The target is the protein component of ribonuclease P from a member of the Pseudomonadota. In bacteria, this small basic protein assists the catalytic RNA that trims precursor tRNAs.

Target sequence: MGDQSPDVDQADHHFRDAYRLRKTDEYSSVFAFKRAIKGRYLIVHFRPNGGDTARLGVVVAKKLARRAVERNRIKRVVREGFRLQRGTLPALDMIVRLHRPLKDATRTSVHEDLSGLLRRLPG

The binder is a minibinder of 64 residues, built from strands and a helix.

Starting binder sequence: MRIFRVFLLYNDGSVKEFRMTRSEVRKLRRELKKRPDADVLVFDERDGTPKGFDSSGESIEIDR

The two are predicted to dock like this:
Amino acid sequence: MGDQSPDVDQADHHFRDAYRLRKTDEYSSVFAFKRAIKGRYLIVHFRPNGGDTARLGVVVAKKLARRAVERNRIKRVVREGFRLQRGTLPALDMIVRLHRPLKDATRTSVHEDLSGLLRRLPG
Amino acid sequence: MRIFRVFLLYNDGSVKEFRMTRSEVRKLRRELKKRPDADVLVFDERDGTPKGFDSSGESIEIDR
């Protein structure tokens, strides 16, 4: 019996892991490229990766989201937004980070911020 | 003597890169508390584990 939900139909656990930045040099390489675009809440740092698919890293400073539940929520919103657009994204390694607190933000406004940023990536 | 690769990440998206000793990183962490407009990531080429701290001295969470 197939267990299909919208979140996992084409992106099983193996696909999710394949699209994550993991290694120290993968993170440092993106920051060293020094290219970024800034939205209302988020900044996307990026670098061409020479491959065929986009990959995602997420960084959250505790000063901007002091509760672990809040940080996990931010990571989840960012991962879902990336996952939904992954098939149309250019082959960039990207790191998404928060640059201001979310005290006046809704989940929808953060999602829209990310979506706008992802459409602005060079490609 | 260990040398760390250090990135200052500013709220406007700009990034500055330095190479620092451990004592220089400790000094930077103290001085960063006076400059709330930046976060710091420290990469140890030998360890492979990125670490970071924000302007409040708290760690930065990296989703690996």
């Amino acid at each position: 019996m197939g267990d299909q939900s919208p979140d996992v139909d084409q992106a099983d656990h193996h696909f999710r892991d394949a699209y994550r930045l993991r290694k120290t040099d993968e993170y440092s390489s993106v920051f060293a490229f020094k290219r970024a675009i800034k939205g209302r809440y988020l900044i996307v740092h990026f670098r061409p990766n020479g491959g065929d698919t986009a990959r995602l890293g997420v960084v959250v400073a505790k000063k901007l989201a002091r509760r672990a539940v809040e940080r996990n929520r931010i990571k989840r919103v960012v991962r879902e937004g990336f996952r939904l657009q992954r098939g149309t994204l250019p082959a960039l390694d990207m790191i998404v980070r928060l640059h201001r607190p979310l005290k006046d933000a809704t989940r929808t406004s953060v999602h829209e911020d990310l979506s706008g940023l992802l459409r602005r990536l060079p490609g | 003597m260990r040398i760390f690769r250090v990135f200052l990440l500013y709220n406007d998206g700009s990034v500055k890169e330095f190479r620092m000793t451990r004592s220089e990183v400790r000094k930077l962490r103290r001085e960063l508390k006076k400059r709330p407009d930046a976060d710091v990531l420290v990469f140890d080429e030998r360890d492979g584990t990125p670490k970071g701290f924000d302007s409040s001295g708290e760690s930065i969470e990296i989703d690996r």

The verdicts on binding below reflect how good each predicted interface looks; like the structures, they are computed, and no experiment stands behind them.

The site on the target joins two kinds of surface. One is a nonpolar patch centred on Phe31, with Tyr27, Ala32 and the edge of Thr24 and Ser28 around it. The other is strongly basic: Lys62, Lys63, Arg66, Arg71, Lys75 and Arg79, with Lys34 and Arg97 nearer the patch. The starting binder answers each in kind. Its Phe7, Leu9, Val15, Leu41 and Phe43 cover target Phe31, while its Glu17, Asp39, Glu58, Glu61 and Asp63 form salt bridges with the target's basic residues. Each candidate below changes the working design, meaning the best design so far.

## Candidate 1: Y10E, A38E, S56D

All three substitutions add acid. Binder Tyr10, in the first strand, makes a backbone hydrogen bond to target Arg97. Ala38, in the third strand, lies near target Lys63, and loop residue Ser56 lies near Lys63 and Arg66, both with only slight contact.

Y10E, A38E, S56D: predicted binding deteriorates sharply versus the working design, which stays unchanged. Glu10 keeps the backbone bond to Arg97, and Glu38 gains one to Lys63, but Asp39 loses its salt bridge with Lys63 and Gly48 its backbone bond to Thr24. Acid near a basic surface sounds favorable, and the contacts do not clearly explain so large a drop.

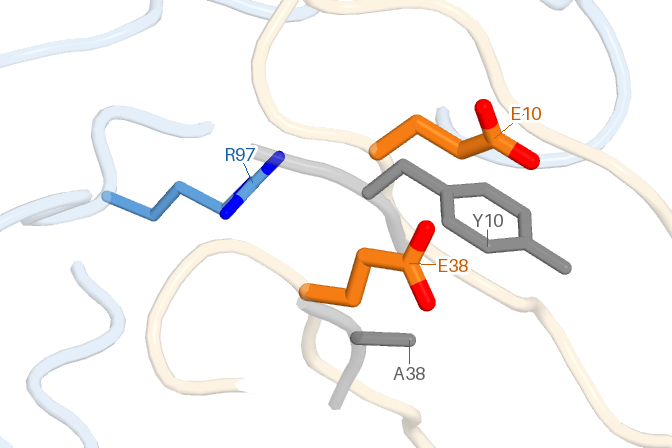
Y10E and A38E in close-up, with the old side chains gray, the new ones orange and target Arg97 blue. Each close-up shows one of several predicted models, with close polar atoms joined by dashes; the text follows the consensus of the predictions, so the two can differ.

## Candidate 2: D12S, V15S, E58M

Binder Asp12, in a loop, grazes target Lys38 and Ile43. Val15, in the second strand, packs against Phe31. Glu58, in a loop near the end of the chain, lies against Lys62 and forms a salt bridge with Arg66.

Regarding the target, this variant is predicted to be a worse binder than the working design, which is kept. Ser15 trades its packing on Phe31 for a backbone hydrogen bond to target Lys34, and neither Ser12 nor Met58 holds a steady contact. A likely reason is that uncharged Met58 cannot pair with Arg66.

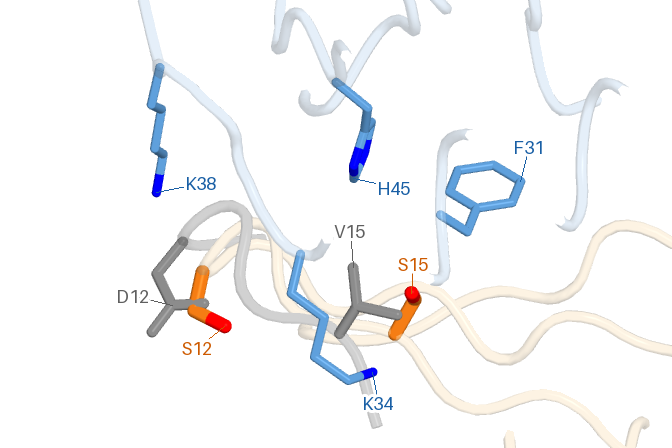
V15S and D12S beside target residues Phe31, Lys34, Lys38 and His45.

## Candidate 3: L9W, G13K, S59N

Binder Leu9, in the first strand, packs on target Phe31 and Arg97. Gly13, at the start of the second strand, lightly touches Ala36, Ile43, His45 and Arg97. Ser59, in a loop, hydrogen-bonds to Lys62.

These substitutions are predicted to reduce affinity for the target greatly, so none is carried forward. Trp9 still reaches Phe31 and Arg97, Lys13 finds no steady partner, and Asn59 only brushes Lys62. The neighbouring Tyr10 and Asn11 lose their backbone bonds to Arg97 and Lys38. Perhaps the much larger side chains at positions 9 and 13 disturb this edge of the binder.

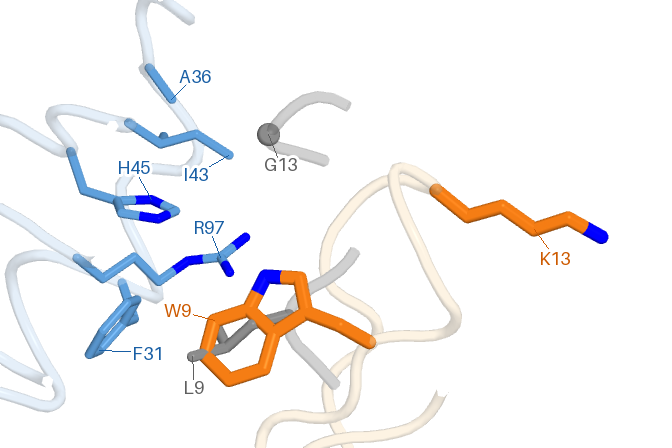
L9W and G13K beside target residues Phe31, Ala36, Ile43, His45 and Arg97.

## Candidate 4: R35H, S59D, I60V

Binder Arg35, in a loop, has no steady contact with the target. Ser59 hydrogen-bonds to target Lys62, and Ile60, in the last strand, packs on Ala61.

Our model estimates that this combination boosts binding, and all three substitutions enter the working design. Asp59 forms a salt bridge with Lys62, packs against it and pairs with it backbone to backbone. Val60 keeps the packing on Ala61, and His35 still touches nothing steadily. The new negative charge facing a lysine is the likeliest contributor, though the three changes are not separated.

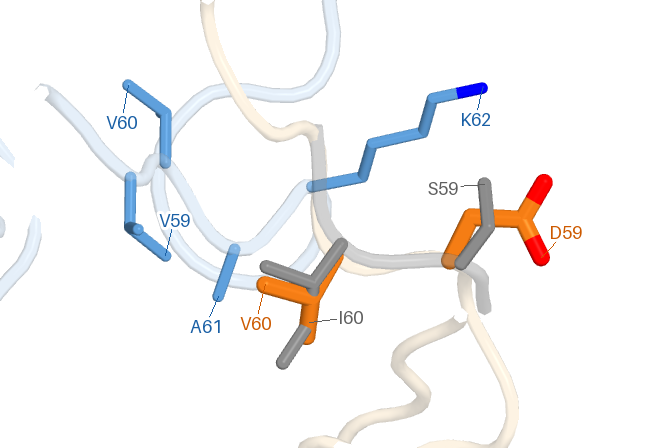
I60V and S59D beside target residues Val59, Val60, Ala61 and Lys62.

## Candidate 5: S55Y, E58K, E61M

Binder Ser55 hydrogen-bonds to target Lys63. Glu58 packs on Lys62 and pairs with Arg66. Glu61, in the last strand, pairs backbone to backbone with Val60 and forms salt bridges with Arg71 and Lys75.

The predicted interface after these changes is plausibly far less stable, and the working design stands. The binder shifts on the target, Met61 loses all steady contact, Lys58 only skims Lys62, and Tyr55 packs on Lys63. The likeliest problem is charge: Lys58 puts a positive group where the target already presents Lys62 and Arg66.

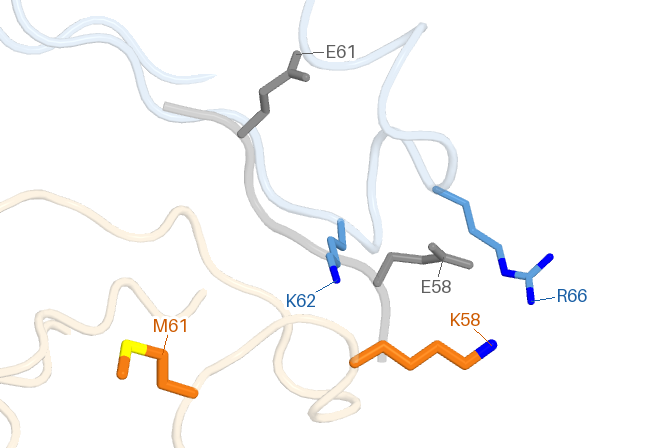
E61M and E58K beside target Lys62 and Arg66, with the old binder laid onto the new pose.

## Candidate 6: L9Y, L41R, V60I

Binder Leu9 packs on target Phe31 and Arg97. Leu41, in the third strand, also packs on Phe31. Val60 rests on Ala61, and V60I restores the residue of the starting design.

The short version for this candidate: much worse binding is expected, and nothing is adopted. The prediction settles on no reliable placement for the binder, so there are no new contacts to interpret. One plausible cause is Arg41, whose charge replaces a nonpolar side chain against Phe31, on a target that is already basic.

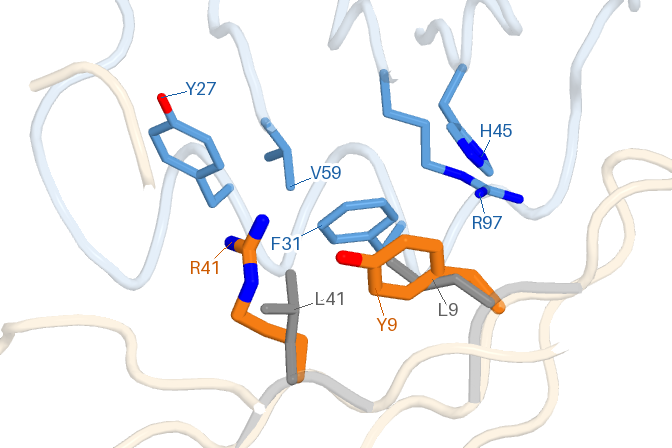
L9Y and L41R beside target residues Tyr27, Phe31, His45, Val59 and Arg97.

## Candidate 7: F7V, D12Y, S56E

Binder Phe7, in the first strand, packs across target Ser28, Phe31 and Ala32. Asp12 grazes Lys38 and Ile43, and Ser56 lies lightly against Lys63.

With F7V, D12Y and S56E together, predicted binding deteriorates heavily versus the working design, which is retained. Val7 reaches only Phe31. Tyr12 touches no more than Asp12 did, while Glu56 packs on Lys63. Asp39 also loses its salt bridge with Arg97. The smaller valine probably leaves part of the nonpolar patch uncovered.

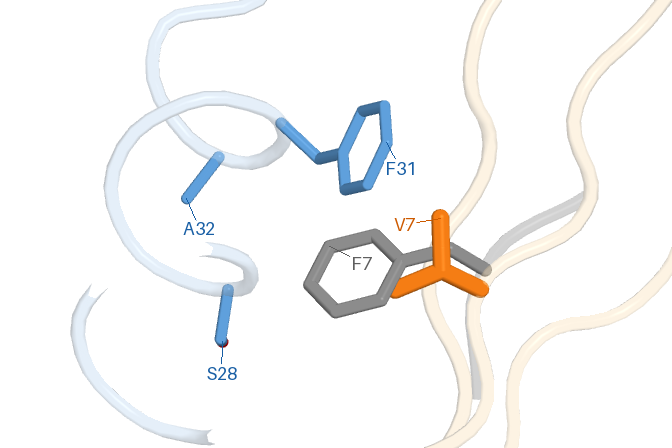
F7V beside target residues Ser28, Phe31 and Ala32.

## Candidate 8: R5I, F43Y, E58D

Binder Arg5, in the first strand, hydrogen-bonds to target Ser28. Phe43, in the third strand, packs on Thr24, Tyr27, Ser28 and Phe31. Glu58 packs on Lys62 and pairs with Arg66.

Regarding the target, this variant is modelled as a worse binder than the working design, which remains in place. Ile5 makes no steady contact, Tyr43 loses Phe31 but keeps its other neighbours, and Asp58 still packs on Lys62 without pairing with Arg66. Aspartate has the same charge as glutamate but a shorter side chain, which may be why that salt bridge disappears.

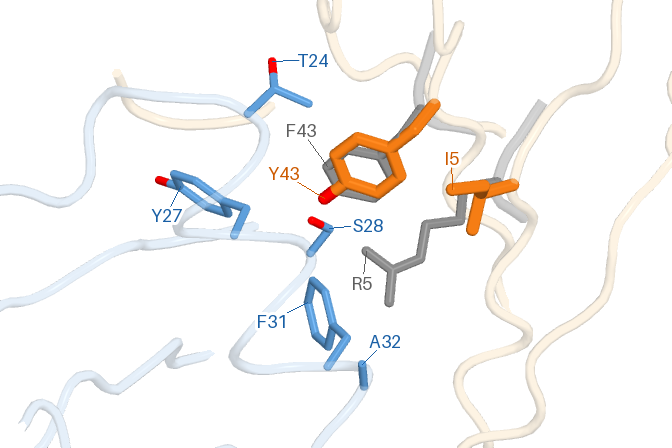
F43Y and R5I beside target residues Thr24, Tyr27, Ser28, Phe31 and Ala32.

## Candidate 9: L9I, Y10H, V15D

Binder Leu9 packs on target Phe31 and Arg97, Tyr10 makes a backbone hydrogen bond to Arg97, and Val15 packs on Phe31.

These substitutions are predicted to reduce affinity for the target, and the working design is unchanged. Ile9 keeps both of leucine's contacts, but His10 loses the backbone bond. Asp15 gains a salt bridge with target Lys34 just as binder Glu17 loses its own. The new acid seems to replace an existing charge pair instead of adding one.

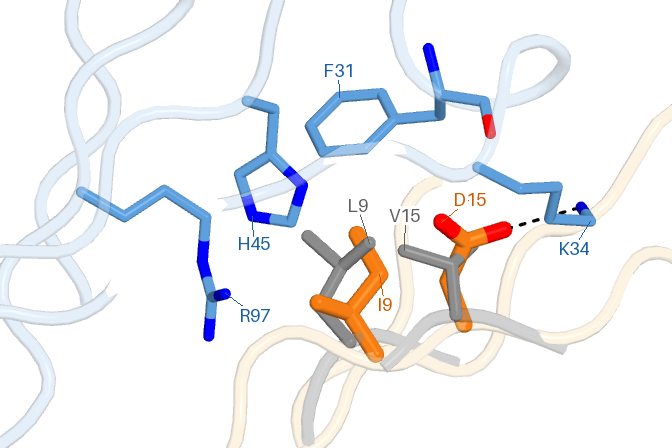
L9I and V15D beside target residues Phe31, Lys34, His45 and Arg97.

## Candidate 10: N11D, R46E, P50M

Binder Asn11, in a loop, makes a backbone hydrogen bond to target Lys38 and packs on His99. Arg46, also in a loop, has no steady contact. Pro50, in the fourth strand, just reaches Thr24.

Our model estimates that this set boosts binding, and all three substitutions join the working design. Asp11 keeps the backbone bond but leaves His99, and Glu46 remains without a partner. Met50 packs on both Thr24 and Tyr27. Its longer nonpolar side chain probably helps by covering more of the target, although the other two changes may contribute.

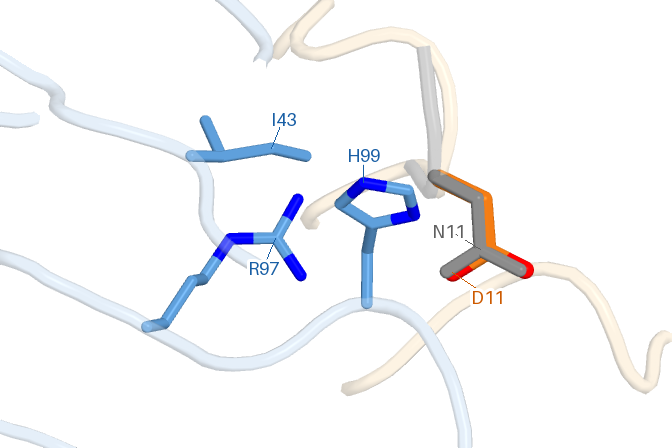
N11D beside target residues Ile43, Arg97 and His99.

## Candidate 11: D11N, V15I, R64M

D11N restores the starting residue at a position whose backbone bonds to target Lys38. Binder Val15 packs on Phe31 and Lys34, and Arg64, the last residue, makes a backbone hydrogen bond to Arg20.

The predicted interface is plausibly about as stable as before, so the working design is kept. Asn11 retains its backbone bond and regains His99, Ile15 adds His45 to its packing, and Met64 exchanges Arg20 for Lys23 and Tyr27. Isoleucine is nonpolar like valine, which probably suits Phe31 equally well.

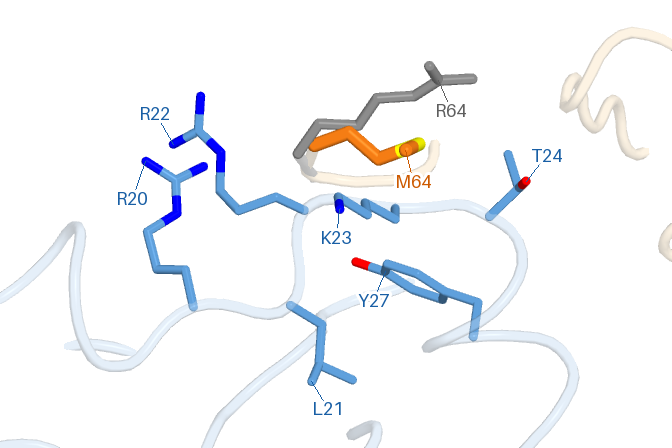
R64M beside target residues Arg20, Leu21, Arg22, Lys23, Thr24 and Tyr27.

## Candidate 12: L41E, M50L, D59S

Binder Leu41 packs on target Phe31, Met50 on Thr24 and Tyr27. Asp59 packs on Lys62 and pairs with it through the backbone.

The short version for this candidate: much worse binding is likely, by prediction, and the working design stays. Glu41 still lies against Phe31, Leu50 keeps only Tyr27, and Ser59 is left with a hydrogen bond to Lys62. A probable cause is the charge of Glu41, poorly matched to an aromatic, nonpolar neighbour, but the other losses may add to it.

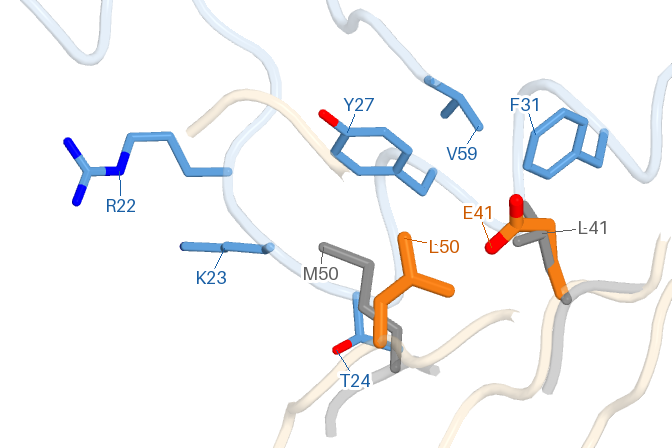
M50L and L41E beside target residues Arg22, Lys23, Thr24, Tyr27, Phe31 and Val59.

## Candidate 13: K27R, D39S, S56L

Binder Lys27, on the helix, has no steady contact. Asp39, in the third strand, forms salt bridges with target Lys63 and Arg97, and Ser56 grazes Lys63 and Arg66.

K27R, D39S, S56L: predicted binding holds roughly steady versus the working design, which is not replaced. Arg27 also touches nothing, and Ser39 only brushes Ala61 and Lys63, while Leu56 packs on Lys63. That nonpolar packing may offset the lost charge pairs.

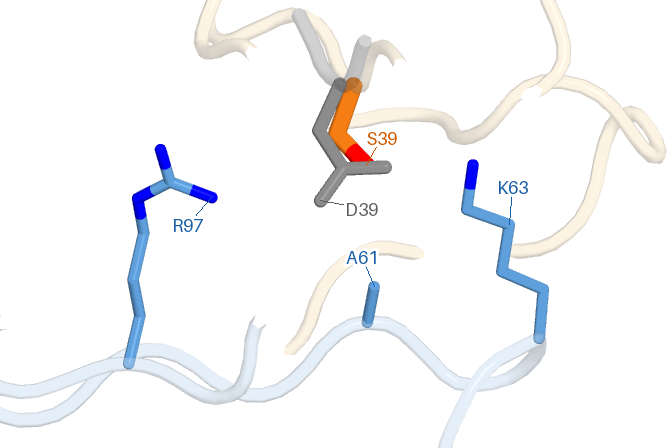
D39S beside target residues Ala61, Lys63 and Arg97.

## Candidate 14: E45N, K51Y, S56L

Binder Glu45, in a loop, hydrogen-bonds to target Ser28. Lys51, in the fourth strand, has no steady contact, and Ser56 grazes Lys63 and Arg66.

Regarding the target, this variant is predicted to be about as good a binder as the working design, which remains. Asn45 leaves Ser28 and packs on Asp25, Tyr51 stays free of the target, and Leu56 packs on Lys63. Asparagine carries no negative charge to repel Asp25, which may make the exchange an even one.

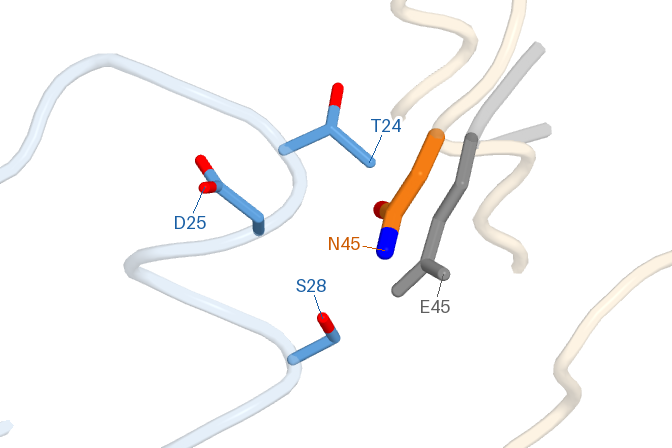
E45N beside target residues Thr24, Asp25 and Ser28.

## Candidate 15: L9V, D12S, F43Q

Binder Leu9 packs on target Phe31 and Arg97, Asp12 grazes Lys38 and Ile43, and Phe43 packs on Thr24, Tyr27, Ser28 and Phe31.

These substitutions are predicted to be nearly neutral for affinity, and the working design is kept. Val9 holds the same neighbours and adds a backbone hydrogen bond to Arg97, and Ser12 behaves as Asp12 did. Gln43 keeps packing on Thr24 and hydrogen-bonds to Asp25 and Ser28. Its polar group probably makes up for the lost aromatic packing.

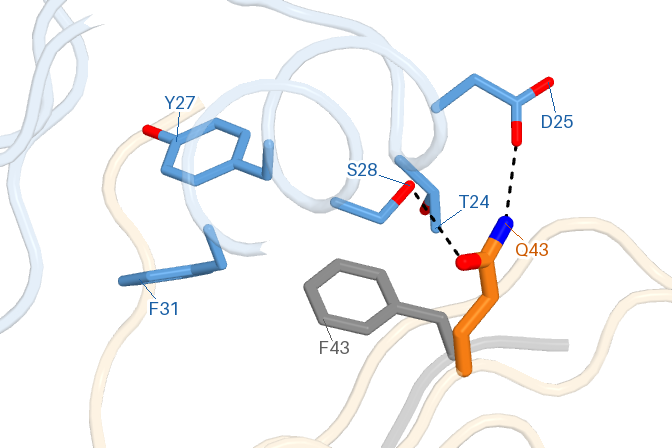
F43Q beside target residues Thr24, Asp25, Tyr27, Ser28 and Phe31.

## Candidate 16: F43I, S56D, D59E

Binder Phe43 packs on target Thr24, Tyr27, Ser28 and Phe31. Ser56 grazes Lys63 and Arg66, and Asp59 packs on Lys62 and pairs with its backbone.

Our model estimates that this set leaves binding about the same, so nothing is carried forward. Ile43 keeps only Thr24 and Ser28. Asp56 packs on Lys63 and forms a salt bridge with Arg66, and Glu59 keeps its predecessor's contacts while pairing its charge with Lys62. These acids facing basic residues may compensate for the reduced packing.

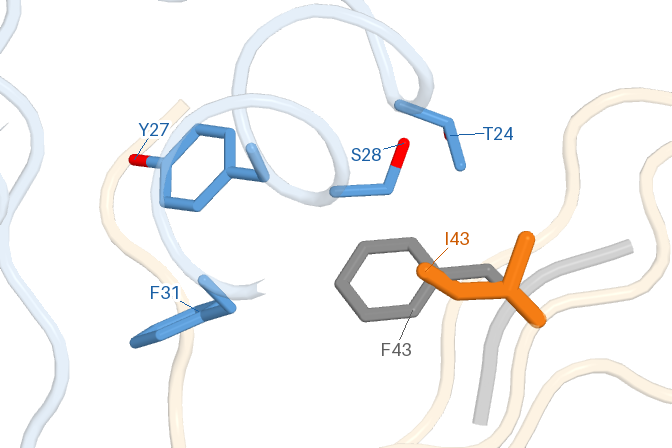
F43I beside target residues Thr24, Tyr27, Ser28 and Phe31.

## Candidate 17: D11H, E61L, R64K

Binder Asp11 makes a backbone hydrogen bond to target Lys38. Glu61 pairs backbone to backbone with Val60 and forms salt bridges with Arg71 and Lys75. Arg64 makes a backbone bond to Arg20.

The predicted interface is plausibly about as stable as before, and the working design stands. His11 keeps its backbone bond, while Lys64 only skims Arg20, Leu21 and Arg22. Leu61 loses both salt bridges but keeps the pairing with Val60 and packs on Lys62 and Arg71. That nonpolar contact probably offsets some of the lost charge pairing.

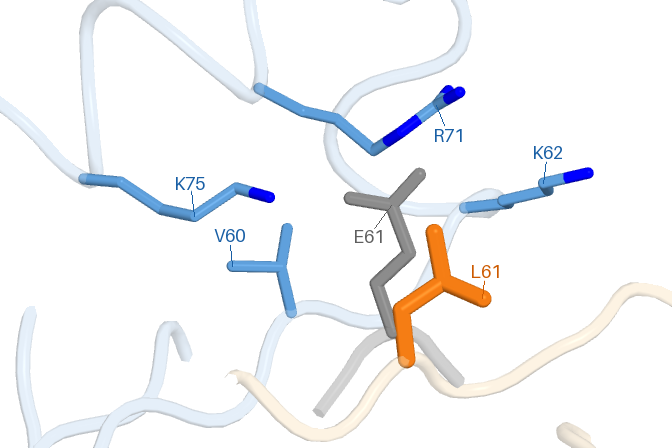
E61L beside target residues Val60, Lys62, Arg71 and Lys75.

## Candidate 18: F7L, G13L, D59E

Binder Phe7 packs on target Ser28, Phe31 and Ala32. Gly13 lightly touches Ala36, Ile43, His45 and Arg97, and Asp59 packs on Lys62 and pairs with its backbone.

The short version for this candidate: worse binding is expected, and the working design is unchanged. Leu7 loses Ala32, Leu13 gains packing on Ala36, Ile37, Lys38 and Ile43, and Glu59 adds a salt bridge with Lys62. Elsewhere Val15 leaves Phe31, and Glu17 loses its salt bridge with target Lys34. The new leucine at 13 may crowd its neighbours, so that its own contacts come at their expense.

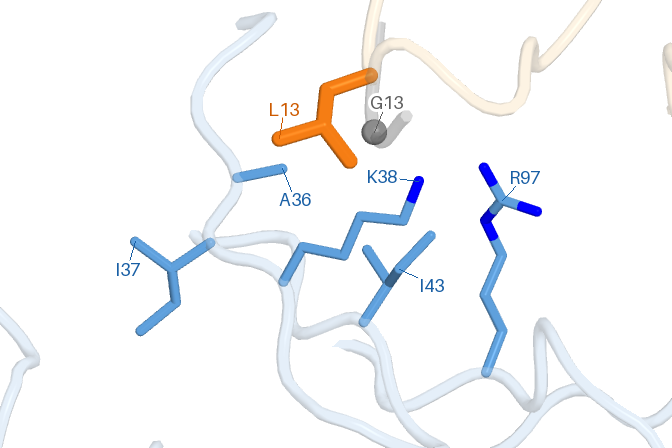
G13L beside target residues Ala36, Ile37, Lys38, Ile43 and Arg97.

## The best design

The best design overall is candidate 10. It carries R35H, S59D, I60V, N11D, R46E and P50M, and is predicted to bind far better than the starting design.

Final binder sequence: MRIFRVFLLYDDGSVKEFRMTRSEVRKLRRELKKHPDADVLVFDEEDGTMKGFDSSGEDVEIDR

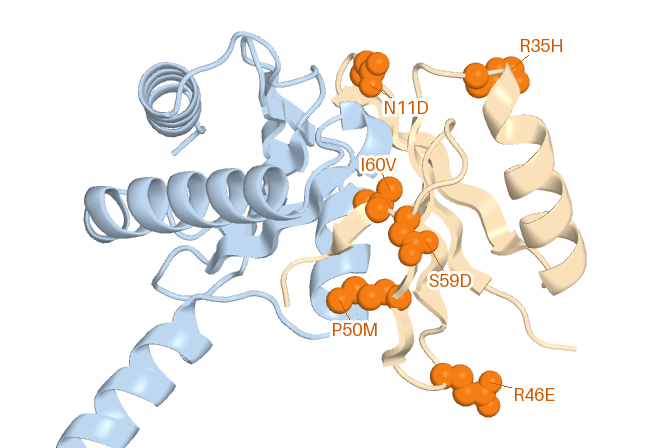
The whole final complex, with the target pale blue, the binder pale orange and the side chains that differ from the start shown as orange spheres.

## What this target wants from a binder

The predictions favor a nonpolar core over target Phe31, flanked by acid facing the basic surface. At position 7 they favor phenylalanine, since valine and leucine both appear in weaker candidates. Position 41 appears to need a nonpolar residue such as leucine; arginine and glutamate each accompany a large drop. Position 15 tolerates valine or isoleucine, while serine and aspartate come with losses. Position 9 accepts leucine or valine, whereas tryptophan and tyrosine appear only in much weaker candidates. Methionine at 50 arrives with a gain.

Facing the basic surface, glutamate at 58 looks valuable: methionine, lysine and aspartate all accompany losses. An acid at 59 suits Lys62, and aspartate there arrives with a gain. Other positions are more forgiving. Phe43 can become isoleucine or glutamine, Glu61 can become leucine, and Asp39 can become serine, each at little predicted cost in the combinations tried.

The things to avoid are positive charge near Lys62 and Arg66, charged side chains against Phe31, and, more tentatively, any side chain in place of Gly13. Because substitutions were always tried in groups, these remain leanings of the predictions, not isolated effects.